User: What surface of the target, a UrcA family protein, does this antibody Fv cover?

Target sequence: MTRALLFAALLATAVLPGTARAAEEADDTKRAETIQGLVRIVGAQAGIVLYCRKLYTIDDTVSEGLSRTVRRALDAALGRPRARNAIAEEGRRVAGEIAAVGAEQWCADQRDILNTDGVRVFID

Starting Fv: VH: QVQLVQSGAEVKKPGASVKVSCKAFGYLYLLWYIHWVRQAPGQGLEWVGWIYLLDGATNYAQKFQGRVTMTRDTSISTAYMELSRLRSDDTAVYYCARFLSFINYLNIWGQGTMVTVSS VL: DIQMTQSPSSVSASVGDRVTIACRASESIGNDLNWYQQRPGKAPQLLIYAANSLESGVPSRFSGSGSGTDFTLTINSLQPEDFATYYCQQLYSSPLTFGGGTKLEIK

Predicted complex (target, then binder):
């Protein structure tokens, strides 16, 4: 009984700090997922600009506008050095993905994604 | 695939509030502005305001200031519009529509939500 | 607020006709002007953005023109599916006001 009361007190204490910590962890997870999504968007745009011009006509105004919008958001969320590092890391991942899948298929997939989204980076 | 799906029709009494939801399905949804536009029966389109899904920033038409609140939950890609102190001339179909700042147009619309305010 | 005045408020026309719809802004809005088509019971659909640019999938019989304060939507060789209500909208400054609409009816 004495040990059970000590565990109950620890559980009550853990519930209060644990509840606040759980809410903070959920917020951190959501923020991390948002940042990862933004990084992948910028990385995909870089891949499109570097590897898809031979296959498709690219609207540079739309592509640059999208990239700039996302880079601004990443700079605000991470600070510029960490945003630059995250983008560079994703650029390497995308380059590896393109090497593995082939530019024809990879660019066609990106075209489908963006055109389905109604964002005309690919004009044709 | 890209679409905005709105909550169902509402019937409200004067003085009540209504909260309409708008779920976004799209690759770039975090970058979307969600505009709210209403249309009273037999009438034209009226802009209510917008919310930016990334940061929750809002802009409301002056006519609705103090009665409208726009919010979002990015974890479920959903925007909300709440209109309070309803009156009969708030009876309308309420649309949400996607805007992307780097394209400068509204090209994807929800199906509309009928809100009827009657005593 | 920028007022958007559409004319005419309604027009009767036949399949194959050419129809012109006007939209006038109370102050200059550059080319920040969209045109929408709305069929009965449906959400509006974008036709023209930036005054004269056709949205993807919109037939070439639709065209937009103008800048500043005076804008025109032209529909060449009307088809049965074109009988709807048309709205202009300025996107220059908040509130992002619409024109009053033009109902295009079959004669």
């Amino acid at each position: 009984m004495t040990r059970a009361l000590l565990f109950a007190a620890l559980l009550a204490t853990a519930v209060l700090p644990g509840t606040a910590r759980a809410a903070e962890e959920a917020d951190d997870t959501k923020r991390a997922e948002t940042i990862q999504g933004l990084v992948r968007i910028v990385g995909a745009q870089a891949g499109i600009v570097l590897y898809c011009r031979k296959l498709y006509t690219i609207d540079d105004t739309v592509s640059e506008g999208l990239s700039r919008t996302v880079r601004r958001a990443l700079d605000a969320a991470l600070g510029r050095p960490r945003a630059r590092n995250a983008i560079a890391e994703e650029g390497r991942r995308v380059a590896g993905e393109i090497a593995a899948v082939g530019a024809e298929q990879w660019c066609a997939d990106q075209r489908d994604i963006l055109n389905t989204d109604g964002v005309r980076v690919f004009i044709d | 695939q890209v679409q905005l799906v709105q909550s169902g029709a509402e019937v409200k009494k004067p003085g009540a509030s209504v909260k309409v939801s708008c779920k976004a399905f799209g690759y770039l949804y975090l970058l979307w502005y969600i505009h709210w536009v209403r249309q009273a029966p037999g009438q034209g389109l009226e802009w209510v305001g917008w919310i930016y899904l990334l940061d929750g920033a809002t802009n409301y038409a002056q006519k609705f200031q103090g009665r409208v609140t726009m919010t979002r939950d990015t974890s479920i890609s959903t925007a909300y519009m709440e209109l309070s102190r309803l009156r009969s001339d708030d009876t309308a179909v309420y649309y949400c529509a996607r805007f992307l700042s780097f394209i400068n147009y509204l090209n994807i619309w929800g199906q509309g939500t009928m809100v009827t305010v009657s005593s | 607020d920028i007022q958007m005045t559409q004319s005419p408020s309604s027009v009767s026309a036949s399949v194959g006709d050419r129809v012109t719809i006007a939209c006038r802004a109370s102050e200059s809005i550059g080319n920040d002007l969209n045109w929408y088509q709305q069929r009965p019971g449906k959400a509006p659909q974008l036709l023209i953005y930036a005054a004269n640019s056709l949205e993807s999938g919109v037939p070439s019989r639709f065209s937009g023109s103008g800048s500043g304060t005076d804008f025109t939507l032209t529909i060449n060789s009307l088809q049965p599916e074109d009988f709807a209500t048309y709205y202009c909208q300025q996107l220059y400054s908040s509130p992002l006001t619409f024109g009053g609409g033009t109902k295009l009816e079959i004669k």

Expert: It covers a largely hydrophobic, helical surface that includes Ile41, Val62, Leu66, Val70, Ile113 and Leu114, along with the acidic Asp117 and the loop residue Val119. The contacts come mainly from CDR-H1 and CDR-H3. All structures and outcomes here are computed predictions, not measurements.

Binder residues carry H: for the heavy chain or L: for the light chain, target residues have no prefix, and numbering is sequential along each chain. Each trial is compared with the parent sequence, meaning the best design so far.

User: Would you expect H:Tyr29Ala to help this binder engage the target?

Expert: No, it is predicted to hinder engagement severely. H:Tyr29 in CDR-H1 has no consistent target contact, yet with alanine there the binder cannot be placed reliably. The ring may support the shape of the loop, whose neighboring residues do touch the target. The tyrosine stays.

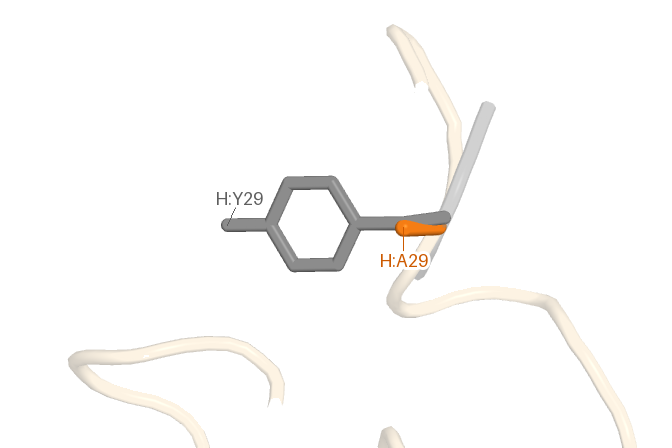
H:Tyr29Ala is overlaid on the parent's pose, with the old side chain gray and the new one orange; target residues, blue in close-ups, are too distant to appear. Each close-up shows one of several predicted models, with close polar atoms joined by dashes; the description keeps to bonds found in a majority of the models.

User: Tag the H:Ile103Leu/L:Leu91Ser variant as better, worse or a tie.

Expert: Better, by prediction. In CDR-H3, H:Ile103 rests against Val119, whereas leucine reaches both Val119 and Val62. Branching farther from the backbone may suit this hydrophobic patch. In CDR-L3, neither L:Leu91 nor its serine replacement makes a lasting target contact. Elsewhere, H:Leu28 stops packing against Asp117 and H:Ser75 leaves Lys30. The mutations come together, so neither can take sole credit, and both enter the parent sequence.

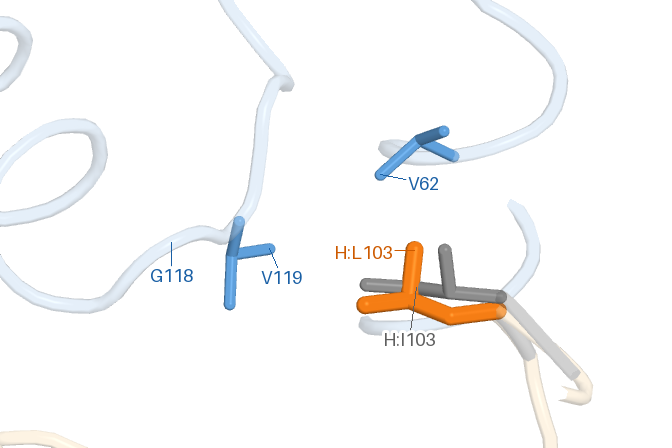
H:Ile103Leu is shown with target residues Val62, Gly118 and Val119.

User: Evaluate H:Ala57Glu against the parent sequence.

Expert: It is expected to underperform by a wide margin. H:Ala57 in CDR-H2 has no regular contact with the target. Glutamate lies against Arg80 and forms salt bridges with Arg80 and Arg84, but with the binder in a different pose. Attractive charge pairs apparently do not make up for leaving the earlier arrangement, so alanine is kept.

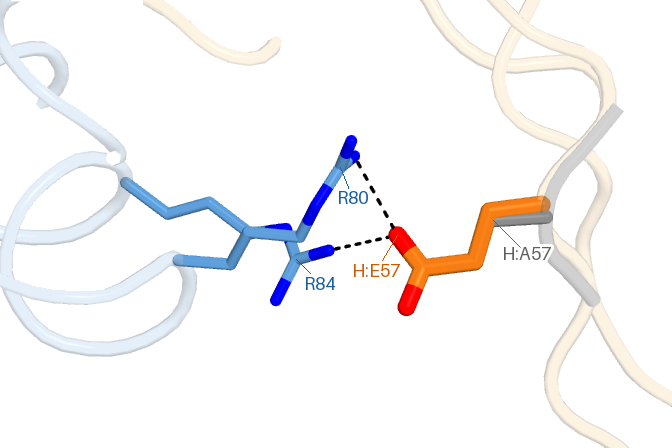
H:Ala57Glu is shown with target residues Arg80 and Arg84, with the parent overlaid on the new pose.

User: Rank H:Leu30Ile against the parent sequence: which binds more strongly?

Expert: The variant appears stronger in the predictions. H:Leu30 in CDR-H1 packs against Thr34, while isoleucine only grazes Thr34 and Leu38. These contacts do not explain the gain, though a beta-branched side chain might favor a useful loop shape. The mutation is carried forward.

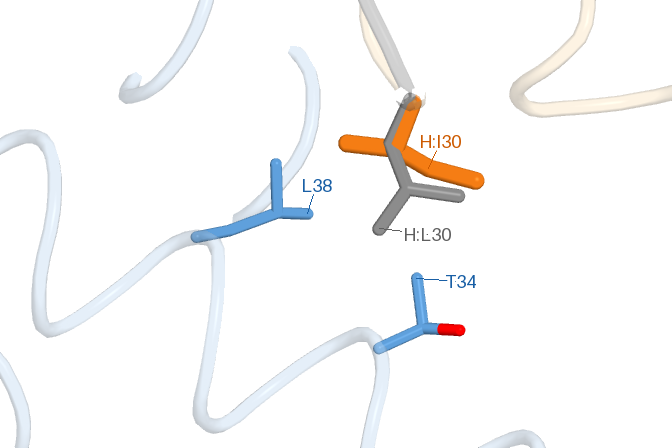
H:Leu30Ile is shown with target residues Thr34 and Leu38.

User: How does H:Asp55Thr compare with the parent sequence in affinity?

Expert: Its predicted affinity closely matches the parent's. Neither aspartate nor threonine at this CDR-H2 position holds a target contact, so the charge seems to matter little. H:Leu28 regains its packing against Asp117 with no clear benefit, and the parent sequence is unchanged.

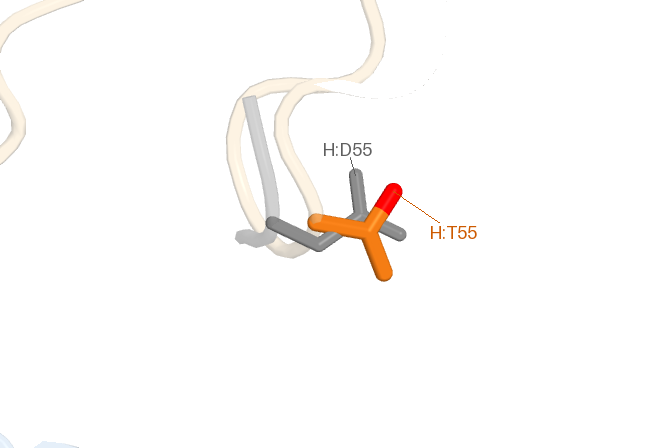
H:Asp55Thr is shown with no target residue near enough to draw.

User: Would you expect H:Gly26Asp to help engagement?

Expert: No, the prediction is a large setback. H:Gly26 in CDR-H1 just brushes Asp117. Aspartate presses against that residue, bringing negative charges together. Repulsion is a likely cost, and losing glycine's backbone freedom may add to it. Glycine is retained.

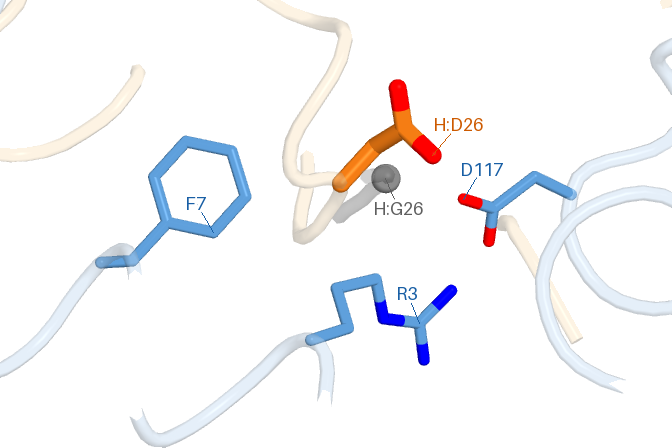
H:Gly26Asp is shown with target residues Arg3, Phe7 and Asp117, with the parent overlaid on the new pose.

User: Is H:Phe102Ile better, worse or a tie?

Expert: Far worse, as modelled. H:Phe102 in CDR-H3 lies across Val62, Gly65, Leu66 and Val119, and the isoleucine variant has no dependable pose. A glycine in a helix leaves a shallow hollow that a flat ring can cover, and a shorter, branched side chain probably fits it poorly. The mutation is dropped.

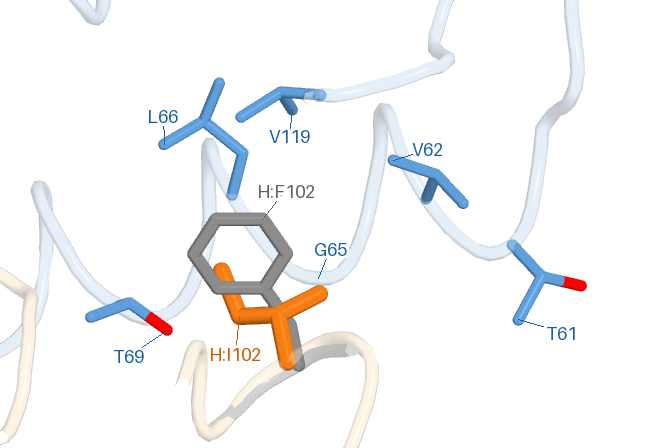
H:Phe102Ile is overlaid on the parent's pose beside target residues Thr61, Val62, Gly65, Leu66, Thr69 and Val119.

User: Evaluate how H:Trp32Ala affects the binder.

Expert: It is predicted to outperform the parent. H:Trp32 in CDR-H1 makes only glancing contact with Asp117, and alanine has no persistent target contact. H:Phe102 also loses its packing against Val119, so the contacts offer no explanation for the gain. Perhaps removing a bulky ring lets the loops settle more comfortably. The alanine joins the parent sequence.

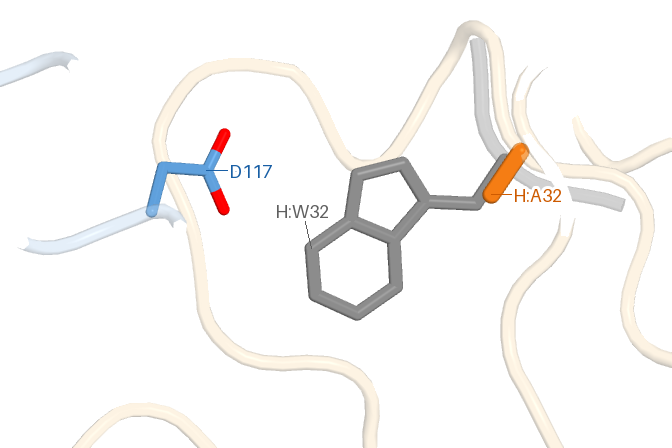
H:Trp32Ala is shown with target residue Asp117.

User: Which binds more strongly, H:Leu28Tyr or the parent sequence?

Expert: The parent is predicted to bind more strongly. H:Leu28 in CDR-H1 nestles among Ile41, Leu66 and Val119 and makes a backbone hydrogen bond to Asp117. Tyrosine keeps that packing and extends it to Leu114 and Asp117, but lacks the hydrogen bond. H:Phe102 regains Val119, while H:Tyr27 stops packing against Leu114 and Asp117. The larger ring seems to take space from its own neighbor, and leucine stays.

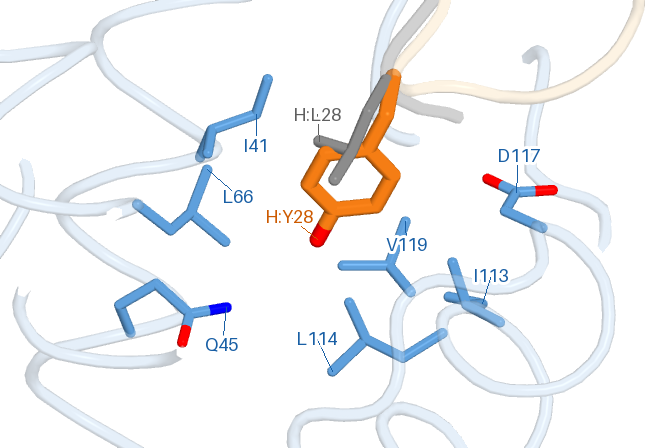
H:Leu28Tyr is shown with target residues Ile41, Gln45, Leu66, Ile113, Leu114, Asp117 and Val119.

User: I would like to know how H:Leu54Val compares with the parent in affinity.

Expert: Its computed affinity falls short. H:Leu54 in CDR-H2 lightly touches Thr34, Leu38 and Ala73, whereas the shorter valine skims only Ala73. H:Phe102 recovers Val119, but that does not rescue the variant. Leucine's reach may be useful even though its contacts are faint, and it is kept.

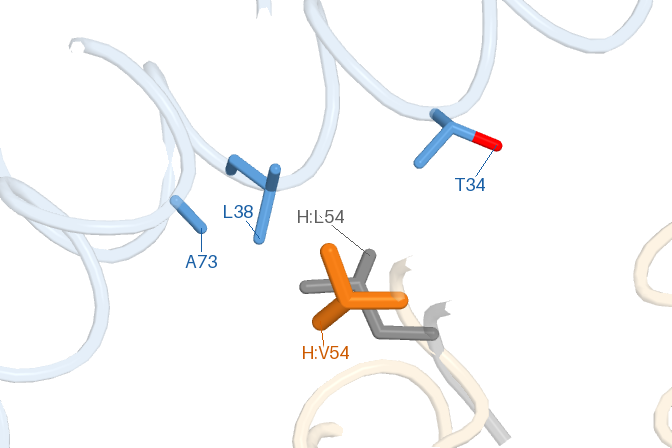
H:Leu54Val is shown with target residues Thr34, Leu38 and Ala73.

User: Should H:Phe102Met help the binder engage the target?

Expert: No, it is expected to hinder engagement greatly. Methionine keeps phenylalanine's contacts with Gly65 and Leu66 but misses Val62, and H:Tyr27 no longer packs against Asp117. As with isoleucine, hydrophobicity alone seems insufficient without the broad, rigid ring. The parent sequence stands.

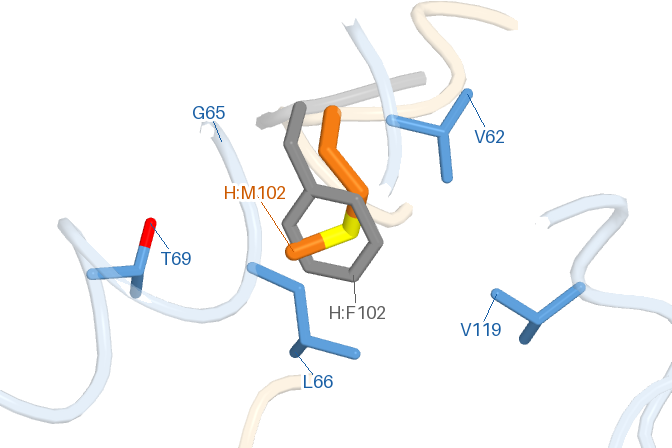
H:Phe102Met is shown with target residues Val62, Gly65, Leu66, Thr69 and Val119.

User: Tag H:Leu28Ile as better, worse or a tie.

Expert: A predicted tie. Isoleucine keeps Ile41 and Val119 but gives up Leu66 and the backbone hydrogen bond to Asp117. That aspartate also loses its packing with H:Val2 and H:Tyr27 and its hydrogen bond with the latter, while H:Phe102 regains Val119. An aliphatic side chain of the same size seems acceptable here, and those Asp117 contacts may be dispensable. With no gain, the parent keeps leucine.

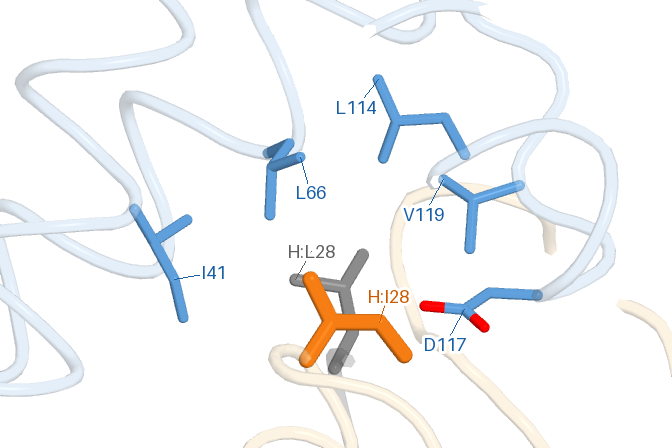
H:Leu28Ile is shown with target residues Ile41, Leu66, Leu114, Asp117 and Val119.

User: Evaluate H:Phe102Ser relative to the parent sequence.

Expert: It underperforms badly in the predictions. Where phenylalanine covers Val62, Gly65 and Leu66, the serine variant yields no trustworthy binding arrangement. A small, polar side chain presumably cannot cover this nonpolar patch, which again points to a need for the ring. Phenylalanine remains.

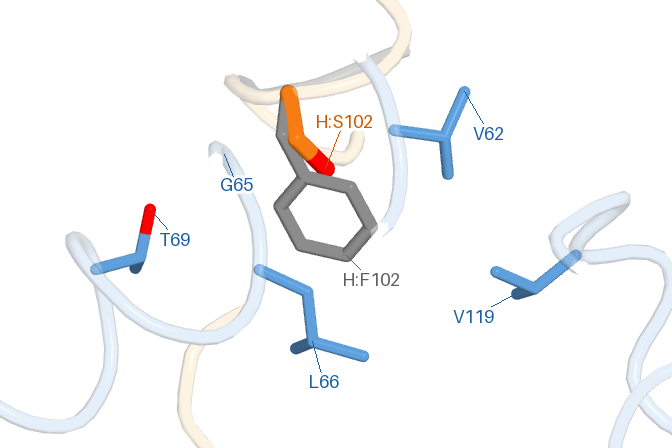
H:Phe102Ser is overlaid on the parent's pose beside target residues Val62, Gly65, Leu66, Thr69 and Val119.

User: Rank H:Leu54His against the parent sequence.

Expert: The parent is modelled as much the stronger binder. Histidine sits more firmly against Ala73 but loses leucine's light contacts with Thr34 and Leu38. Valine loses these too, so the larger penalty may reflect the polarity or shape of the histidine ring. The mutation is not adopted.

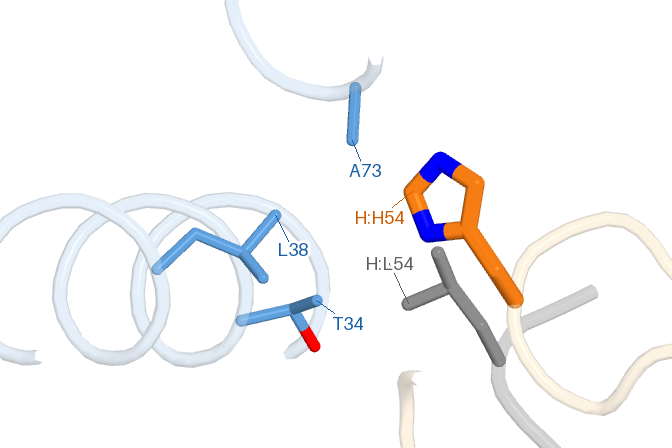
H:Leu54His is shown with target residues Thr34, Leu38 and Ala73.

User: How does the affinity of H:Leu103Asn compare with the parent's?

Expert: It is predicted to fall far short. Asparagine forms a hydrogen bond to the backbone of Gly118 but gives up leucine's packing against Val62 and Val119. An amide must shed water to enter an interface, and the new bond probably cannot repay both that cost and the lost hydrophobic contact. Leucine is retained.

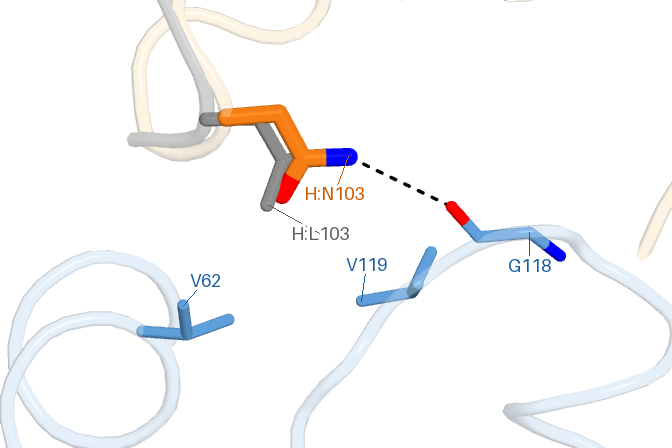
H:Leu103Asn is shown with target residues Val62, Gly118 and Val119.

User: Would you expect H:Gly26Lys to help engagement?

Expert: No, it is predicted to hinder it. Glycine sits at the edge of Asp117, but lysine, despite its opposite charge, forms no stable target contact. H:Tyr27 also loses its packing and backbone hydrogen bond with Asp117, although H:Leu28Ile tolerates those losses. Since either charge does harm here, the loop may depend on glycine's small size or flexibility. Glycine stays.

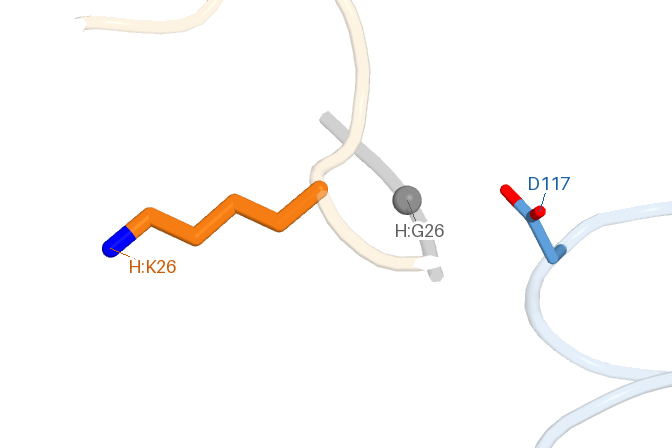
H:Gly26Lys is shown with target residue Asp117.

User: Which design is best overall?

Expert: The design carrying H:Leu30Ile/H:Trp32Ala/H:Ile103Leu/L:Leu91Ser is predicted to be far better than the starting Fv, and its interface is modelled with confidence.

Final Fv: VH: QVQLVQSGAEVKKPGASVKVSCKAFGYLYILAYIHWVRQAPGQGLEWVGWIYLLDGATNYAQKFQGRVTMTRDTSISTAYMELSRLRSDDTAVYYCARFLSFLNYLNIWGQGTMVTVSS VL: DIQMTQSPSSVSASVGDRVTIACRASESIGNDLNWYQQRPGKAPQLLIYAANSLESGVPSRFSGSGSGTDFTLTINSLQPEDFATYYCQQSYSSPLTFGGGTKLEIK

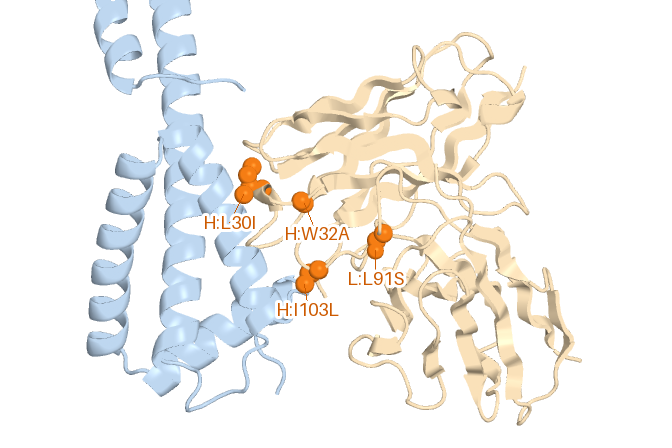
The whole final complex is shown with the target pale blue, the binder pale orange and the side chains that differ from the start as orange spheres.

User: What does this target want from a binder?

Expert: The predictions favor closely fitted hydrophobic side chains on the heavy chain loops. In CDR-H3, that means the aromatic H:Phe102 over Val62, Gly65 and Leu66, and the aliphatic H:Leu103 against Val62 and Val119. In CDR-H1, H:Leu28 meets Ile41, Leu66 and Val119, with isoleucine about as good.

Other positions contribute contacts but are untested by mutation. H:Tyr27 lies against Ile41, Ile113, Leu114 and Asp117, H:Leu31 against Val70, and H:Val2 against Thr116 and Asp117. H:Arg98 forms a salt bridge with Asp117 and hydrogen bonds to the backbone of Asp117 and Gly118, and H:Asn107 also bonds to the Gly118 backbone.

Around this core, the predictions favor H:Gly26, H:Tyr29, H:Ile30, the small H:Ala32 and H:Leu54, even though these touch the target little or not at all. They disfavor replacing the H:Phe102 ring with a nonaromatic side chain, making H:Leu103 polar, enlarging H:Leu28 to tyrosine, trimming H:Tyr29 to alanine, and swapping H:Leu54 for a shorter or more polar residue. They also disfavor either charge at H:Gly26 and glutamate at H:Ala57, even where the target offers an opposite charge.